# A minibinder against a cupin barrel protein

The target was a Cupin 2 conserved barrel domain-containing protein.

Target sequence: METKDLRDLVRFAEEGPRHGTVFESAHLWSEVVCLDRAQELGPIADPDSDGLCLLLAGQVAVQVGRGRRRLGQWGTVLVPAGSELTIRNASIEPAVILLVAAPPPTPRPISE

Starting binder: NPPSVVSWPLAGYYRDLQRLAARGPEARDEIRALYEKYLAKYADDPNHVRVITEHYEEAMRQIQ

Every structure and binding outcome described here was computed, and none was measured.

## The barrel pocket and its surroundings

The first step made the swaps W8M+N47I in the starting binder. W8, in helix 1, had filled a largely nonpolar pocket formed by target W29, I44, A45, G51, V79, L85, L99, A101 and P105, while N47, in helix 3, only grazed target P107. Predicted binding weakened greatly, and the start remained the running best. The variant could not be placed reliably on the target. Methionine probably could not replace the broad indole ring, although neither swap was tested alone.

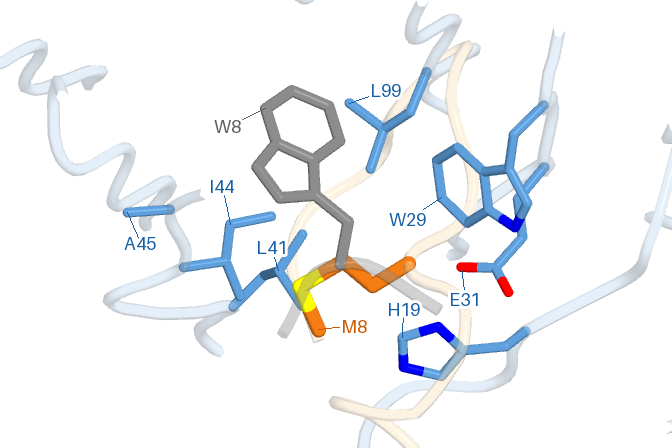
W8M laid onto the earlier design's pose, with the old side chain gray, the new one orange and target residues, including W29, I44 and L99, blue. In every panel, a dashed line is a polar contact in that particular model; the text counts only contacts that most of the models share.

The swap R15K changed a helix 1 arginine that had rested against target P17. This binder was expected to bind about as avidly as the running best, and was not kept. The lysine only brushed P17, and binder V51 lost its contacts with target R108 and P109. Exchanging one long, positive side chain for another apparently mattered little.

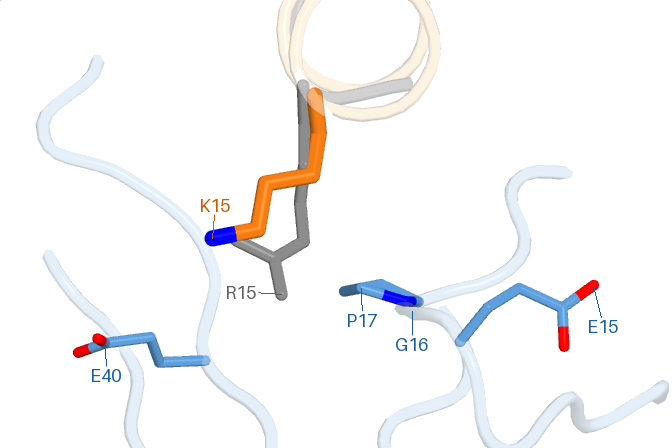
R15K beside target E15, P17 and E40.

V5F replaced a valine in the binder's N-terminal loop that had nestled among target P43, I44, A45 and E84. Modelled binding went down, and valine stayed. No dependable bound arrangement emerged, but a phenyl ring may have been too large for this site.

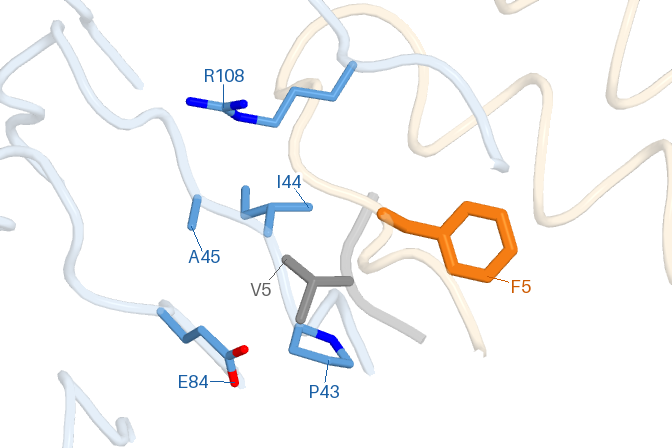
V5F with target P43, I44, A45 and E84.

The next step was R19K+V51M. Binder R19, in helix 1, had touched target E15 and lain near the like charge of target R18; V51, in helix 3, had met target P107, R108 and P109. Predicted affinity turned out much lower, and both swaps were dropped. With no trustworthy model of the complex, the cause remained open: methionine might have crowded the proline-rich loop, or lysine might have served less well against E15.

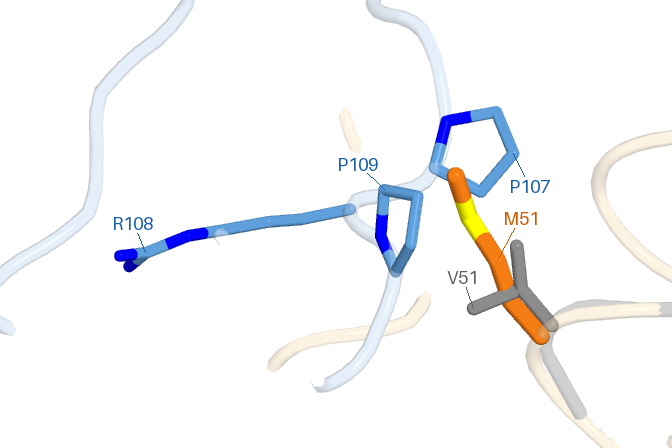
V51M laid onto the earlier design's pose, beside target P107, R108 and P109.

## Helix 1 and target P17

In S4E+R15E, the binder's loop residue S4 had barely reached target P43, and R15 had leaned on target P17. The computed verdict was greatly improved binding, and this variant became the running best. Binder E4 still only skimmed P43, whereas binder E15 kept the P17 contact and both packed against and hydrogen-bonded to target H19. The salt bridge from binder D16 to target R18 disappeared, as did the hydrogen bond from binder K41 to target T21. A carboxylate is a good acceptor for a histidine NH, which made position 15 the likelier source of the gain, though the swaps were not separated.

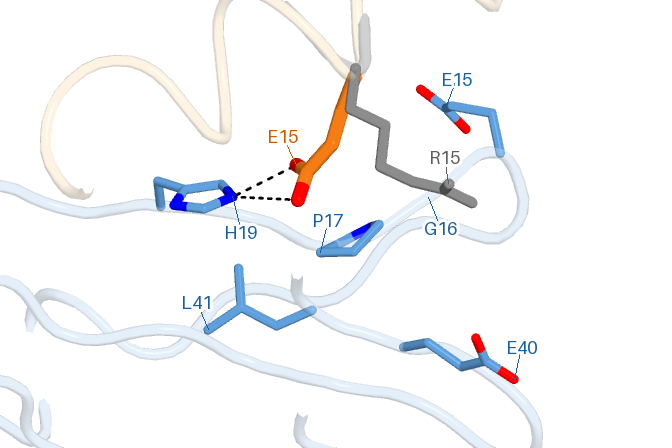
R15E with target P17, H19, E40 and L41.

## Contacts on either side of the pocket

V51S altered the helix 3 valine, which in the new running best lay against target P107. The prediction was for weakened binding, so valine was retained. Serine still touched P107, but a small polar side chain was probably a poorer partner for the nonpolar proline ring.

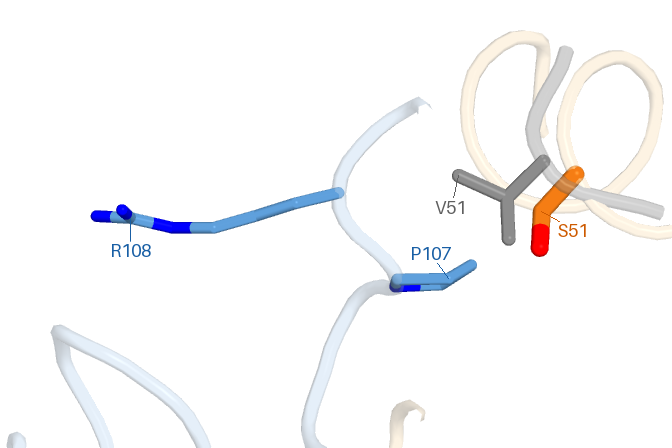
V51S beside target P107 and R108.

V6Y changed a loop residue whose backbone had hydrogen-bonded to the backbones of target P43 and A45. The resulting binder was expected to bind less avidly than the running best and was set aside. Those bonds persisted, so the contacts did not explain the loss. Valine favors an extended backbone and may have suited this strand-like pairing better.

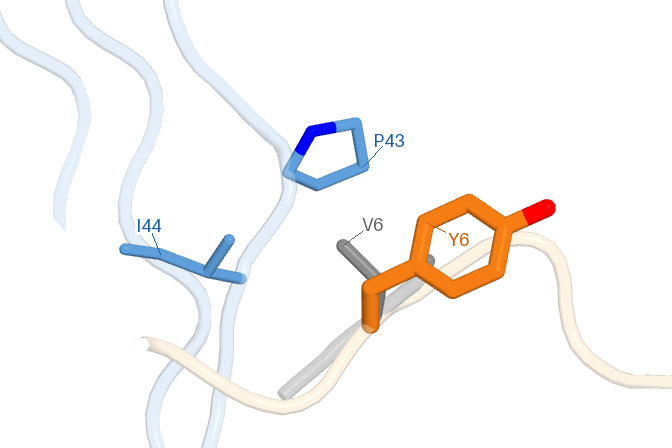
V6Y next to target P43 and I44.

E15D shortened the binder glutamate that had touched target P17 and hydrogen-bonded to H19. Predicted binding went down, and glutamate stayed. Aspartate kept the same partners, but other contacts shifted: binder P9 left target W29 for T106 and P107, binder W8 gained target D46, and binder V51 lost P107. Reaching the histidine with one methylene fewer may have pulled the binder into a less favorable position.

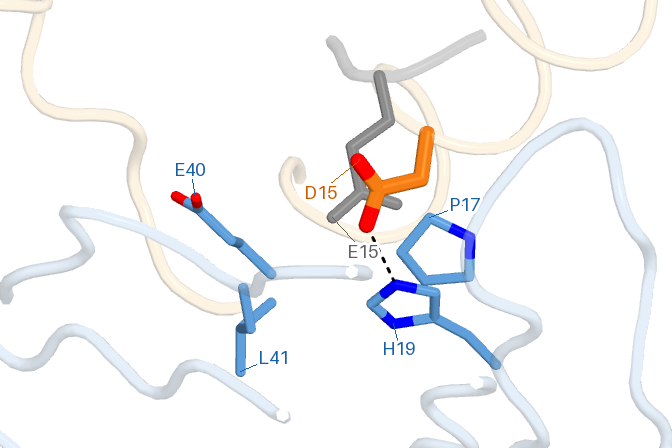
E15D with target P17, H19, E40 and L41.

## The paired backbones at target P43 to A45

V6F returned to the binder valine whose main chain paired with target P43 and A45. Computed affinity turned out lower, and the swap was not carried forward. The pairing held, and binder K41 regained its hydrogen bond to target T21, so no lost contact accounted for the result. Taken with V6Y, it suggested that the aromatic ring was the difficulty, with or without a hydroxyl.

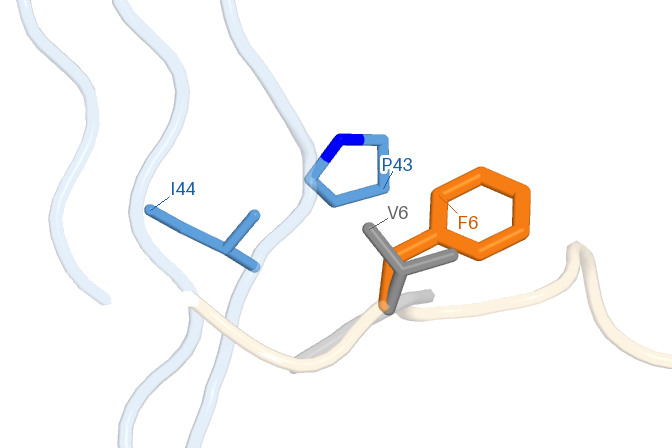
V6F next to target P43 and I44.

V6I+N47R changed the same backbone-paired valine together with binder N47, which by then touched target P107 and P109 and hydrogen-bonded to the P107 backbone. The modelled verdict was worsened binding, and the running best stood. I6 preserved the pairing, and the bond from binder K41 to target T21 reappeared. R47 kept the bond to P107 but packed on target T106 instead of the prolines. The long arginine may have fitted that loop less well, although its effect was not isolated.

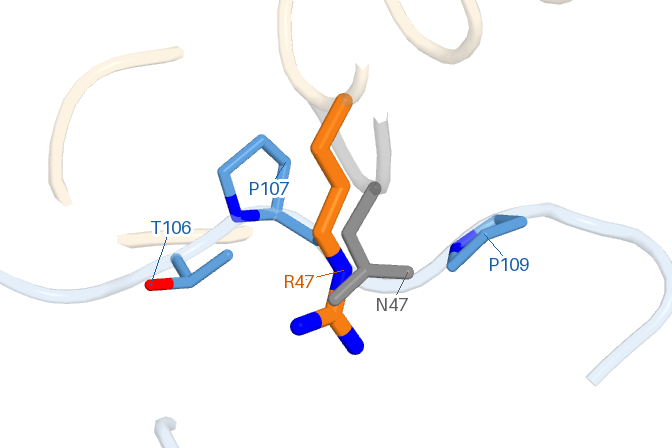
N47R beside target T106, P107 and P109.

V5I added one carbon to the binder valine seated among target P43, I44, A45 and E84. Binding was predicted to weaken relative to the running best, and the swap was discarded. Isoleucine lost A45 while keeping the other neighbors, and binder K41 again bonded to target T21. As with phenylalanine, the likely reason was a site too shallow for the extra bulk.

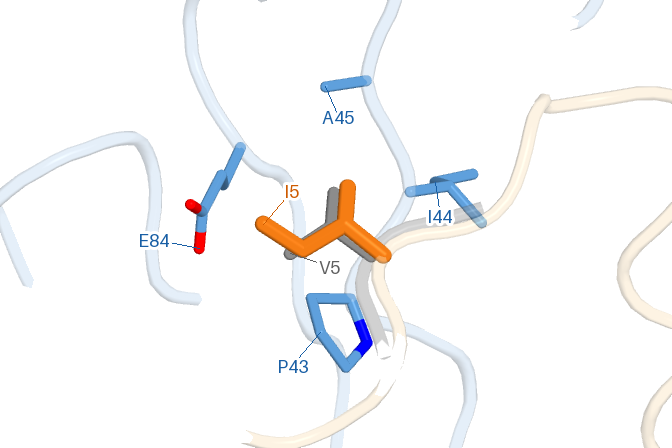
V5I among target P43, I44, A45 and E84.

## Helix 3 and target I110

E54R reversed the charge of a helix 3 residue that had made only glancing contact with target I110. The binder with this swap was expected to bind more avidly than the running best, and took its place. R54 itself had no lasting contact with the target, but binder R50, a helical turn away, now lay against I110. The benefit was probably indirect: removing the glutamate may have released R50, or the added positive charge may have suited a target that is acidic overall.

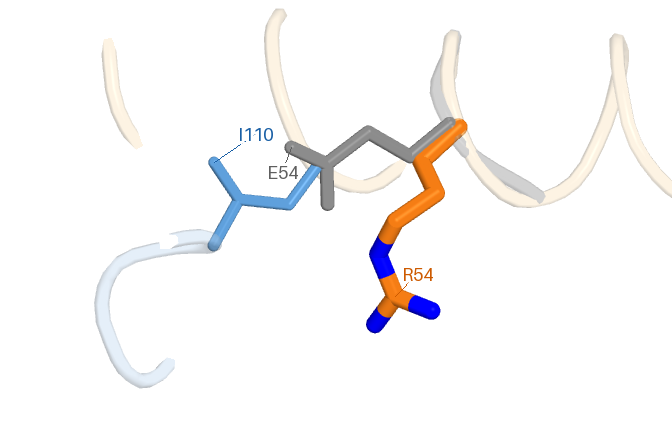
E54R with target I110.

W8T+R50V changed the binder's pocket tryptophan, which now also touched target D46 and made a backbone hydrogen bond with it, and the arginine resting on target I110. Predicted binding went down sharply, and neither swap was kept. The variant had no well-defined position on the target. Threonine would leave most of the pocket empty, a reading consistent with the earlier W8M variant, but a second swap was present in both cases.

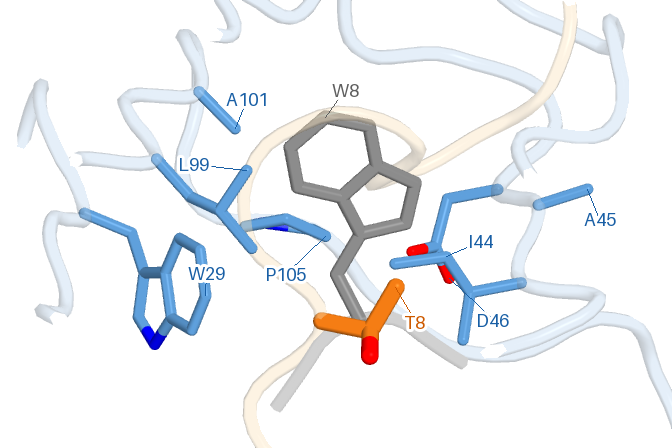
W8T laid onto the earlier design's pose, among target W29, I44, D46, L99 and P105.

## Polar contacts at target H19 and E24

The step E15Q+K41R altered binder E15, the partner of target P17 and H19, and binder K41, which formed a salt bridge from helix 2 to target E24. Modelled affinity turned out far lower, leaving the running best in place. Q15 stayed on P17 but lost H19, bonding instead to the backbone of target E40. R41 only grazed target T21 and E24, without the salt bridge. Each seemingly conservative swap thus removed a polar interaction, and either or both could have caused the decline.

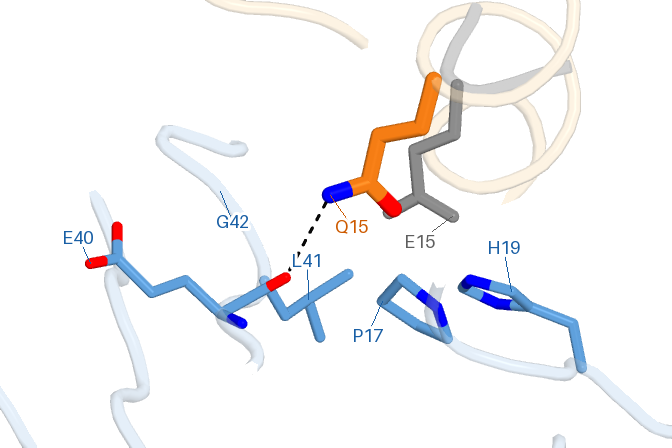
E15Q with target P17, H19 and E40.

## The binder's N-terminal segment and the target's proline-rich tail

V5A+V6I changed the binder valine lying against target P43, I44, A45 and E84, along with its backbone-paired neighbor. The predicted verdict was roughly steady binding, and the running best was retained. Alanine reached the same target residues, and isoleucine maintained the main-chain bonds. Unless the swaps offset each other, position 5 tolerated shrinking better than growth, and position 6 accepted another β-branched residue.

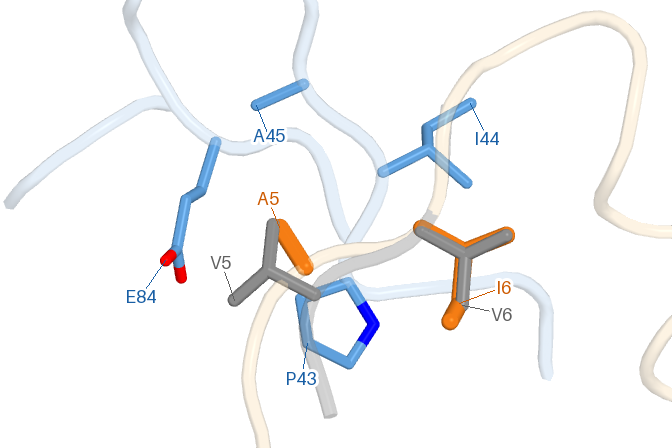
V5A+V6I beside target P43, I44, A45 and E84.

S7H+P9L replaced the residues flanking binder W8. S7 had hydrogen-bonded to target D46 and touched P107, while P9 had sat against target W29 and P105. Computed binding was greatly weakened, and the pair was rejected. No reliable complex was obtained. Larger neighbors, or the loss of proline's rigidity at the start of helix 1, might have kept the tryptophan from seating.

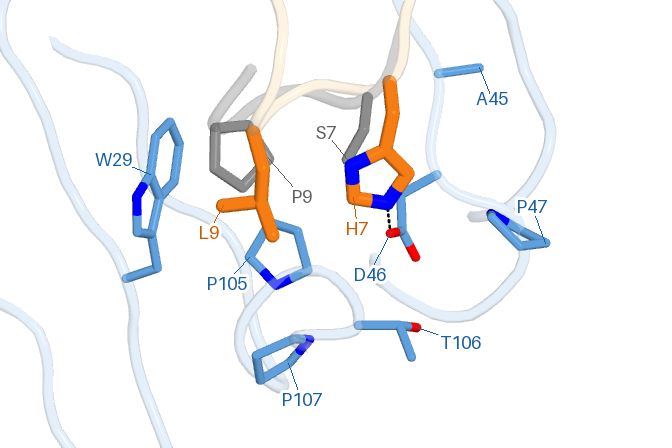
S7H+P9L with target W29, D46, P105 and P107.

N47D put a negative charge on the helix 3 residue that lay against target P107. This binder was expected to bind less avidly than the running best, so asparagine remained. D47 touched target T106 instead, binder D45 lost its hydrogen bond to T106, and binder R50 came away from target I110. Repulsion between D47 and the nearby D45, or loss of the amide donor, may have unsettled the hold on the tail.

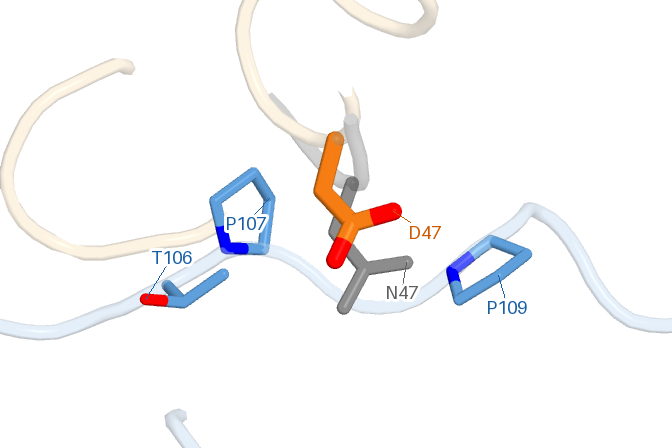
N47D beside target T106, P107 and P109.

## The whole interface

The best design overall carried S4E+R15E+E54R. It was predicted to bind far better than the start, with a confidently modelled interface.

Final binder: NPPEVVSWPLAGYYEDLQRLAARGPEARDEIRALYEKYLAKYADDPNHVRVITRHYEEAMRQIQ

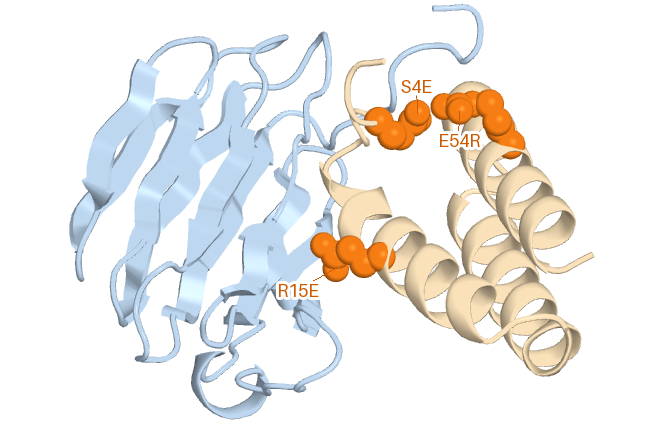
The final complex, with the target pale blue, the binder pale orange and the side chains changed by S4E+R15E+E54R as orange spheres.

The predictions favored a binder built around tryptophan at position 8, filling the target's nonpolar pocket and flanked by compact S7 and P9, although the evidence for all three came from paired swaps. Ahead of it, they favored a small nonpolar residue at position 5 and a β-branched one at position 6, whose backbone paired with target P43 and A45. Side chains larger than valine at 5 and aromatic rings at 6 were best avoided.

Among the polar contacts, the models preferred glutamate at binder position 15, long enough to reach target H19, over the shorter aspartate. The best design also kept lysine at 41 against target E24, and replacing these two with glutamine and arginine was costly.

Along the target's proline-rich tail, the predictions favored neutral asparagine over aspartate at binder position 47 and nonpolar valine over serine at 51, both against target P107. At position 54 they favored arginine over glutamate, with neighboring R50 supplying the contact to target I110.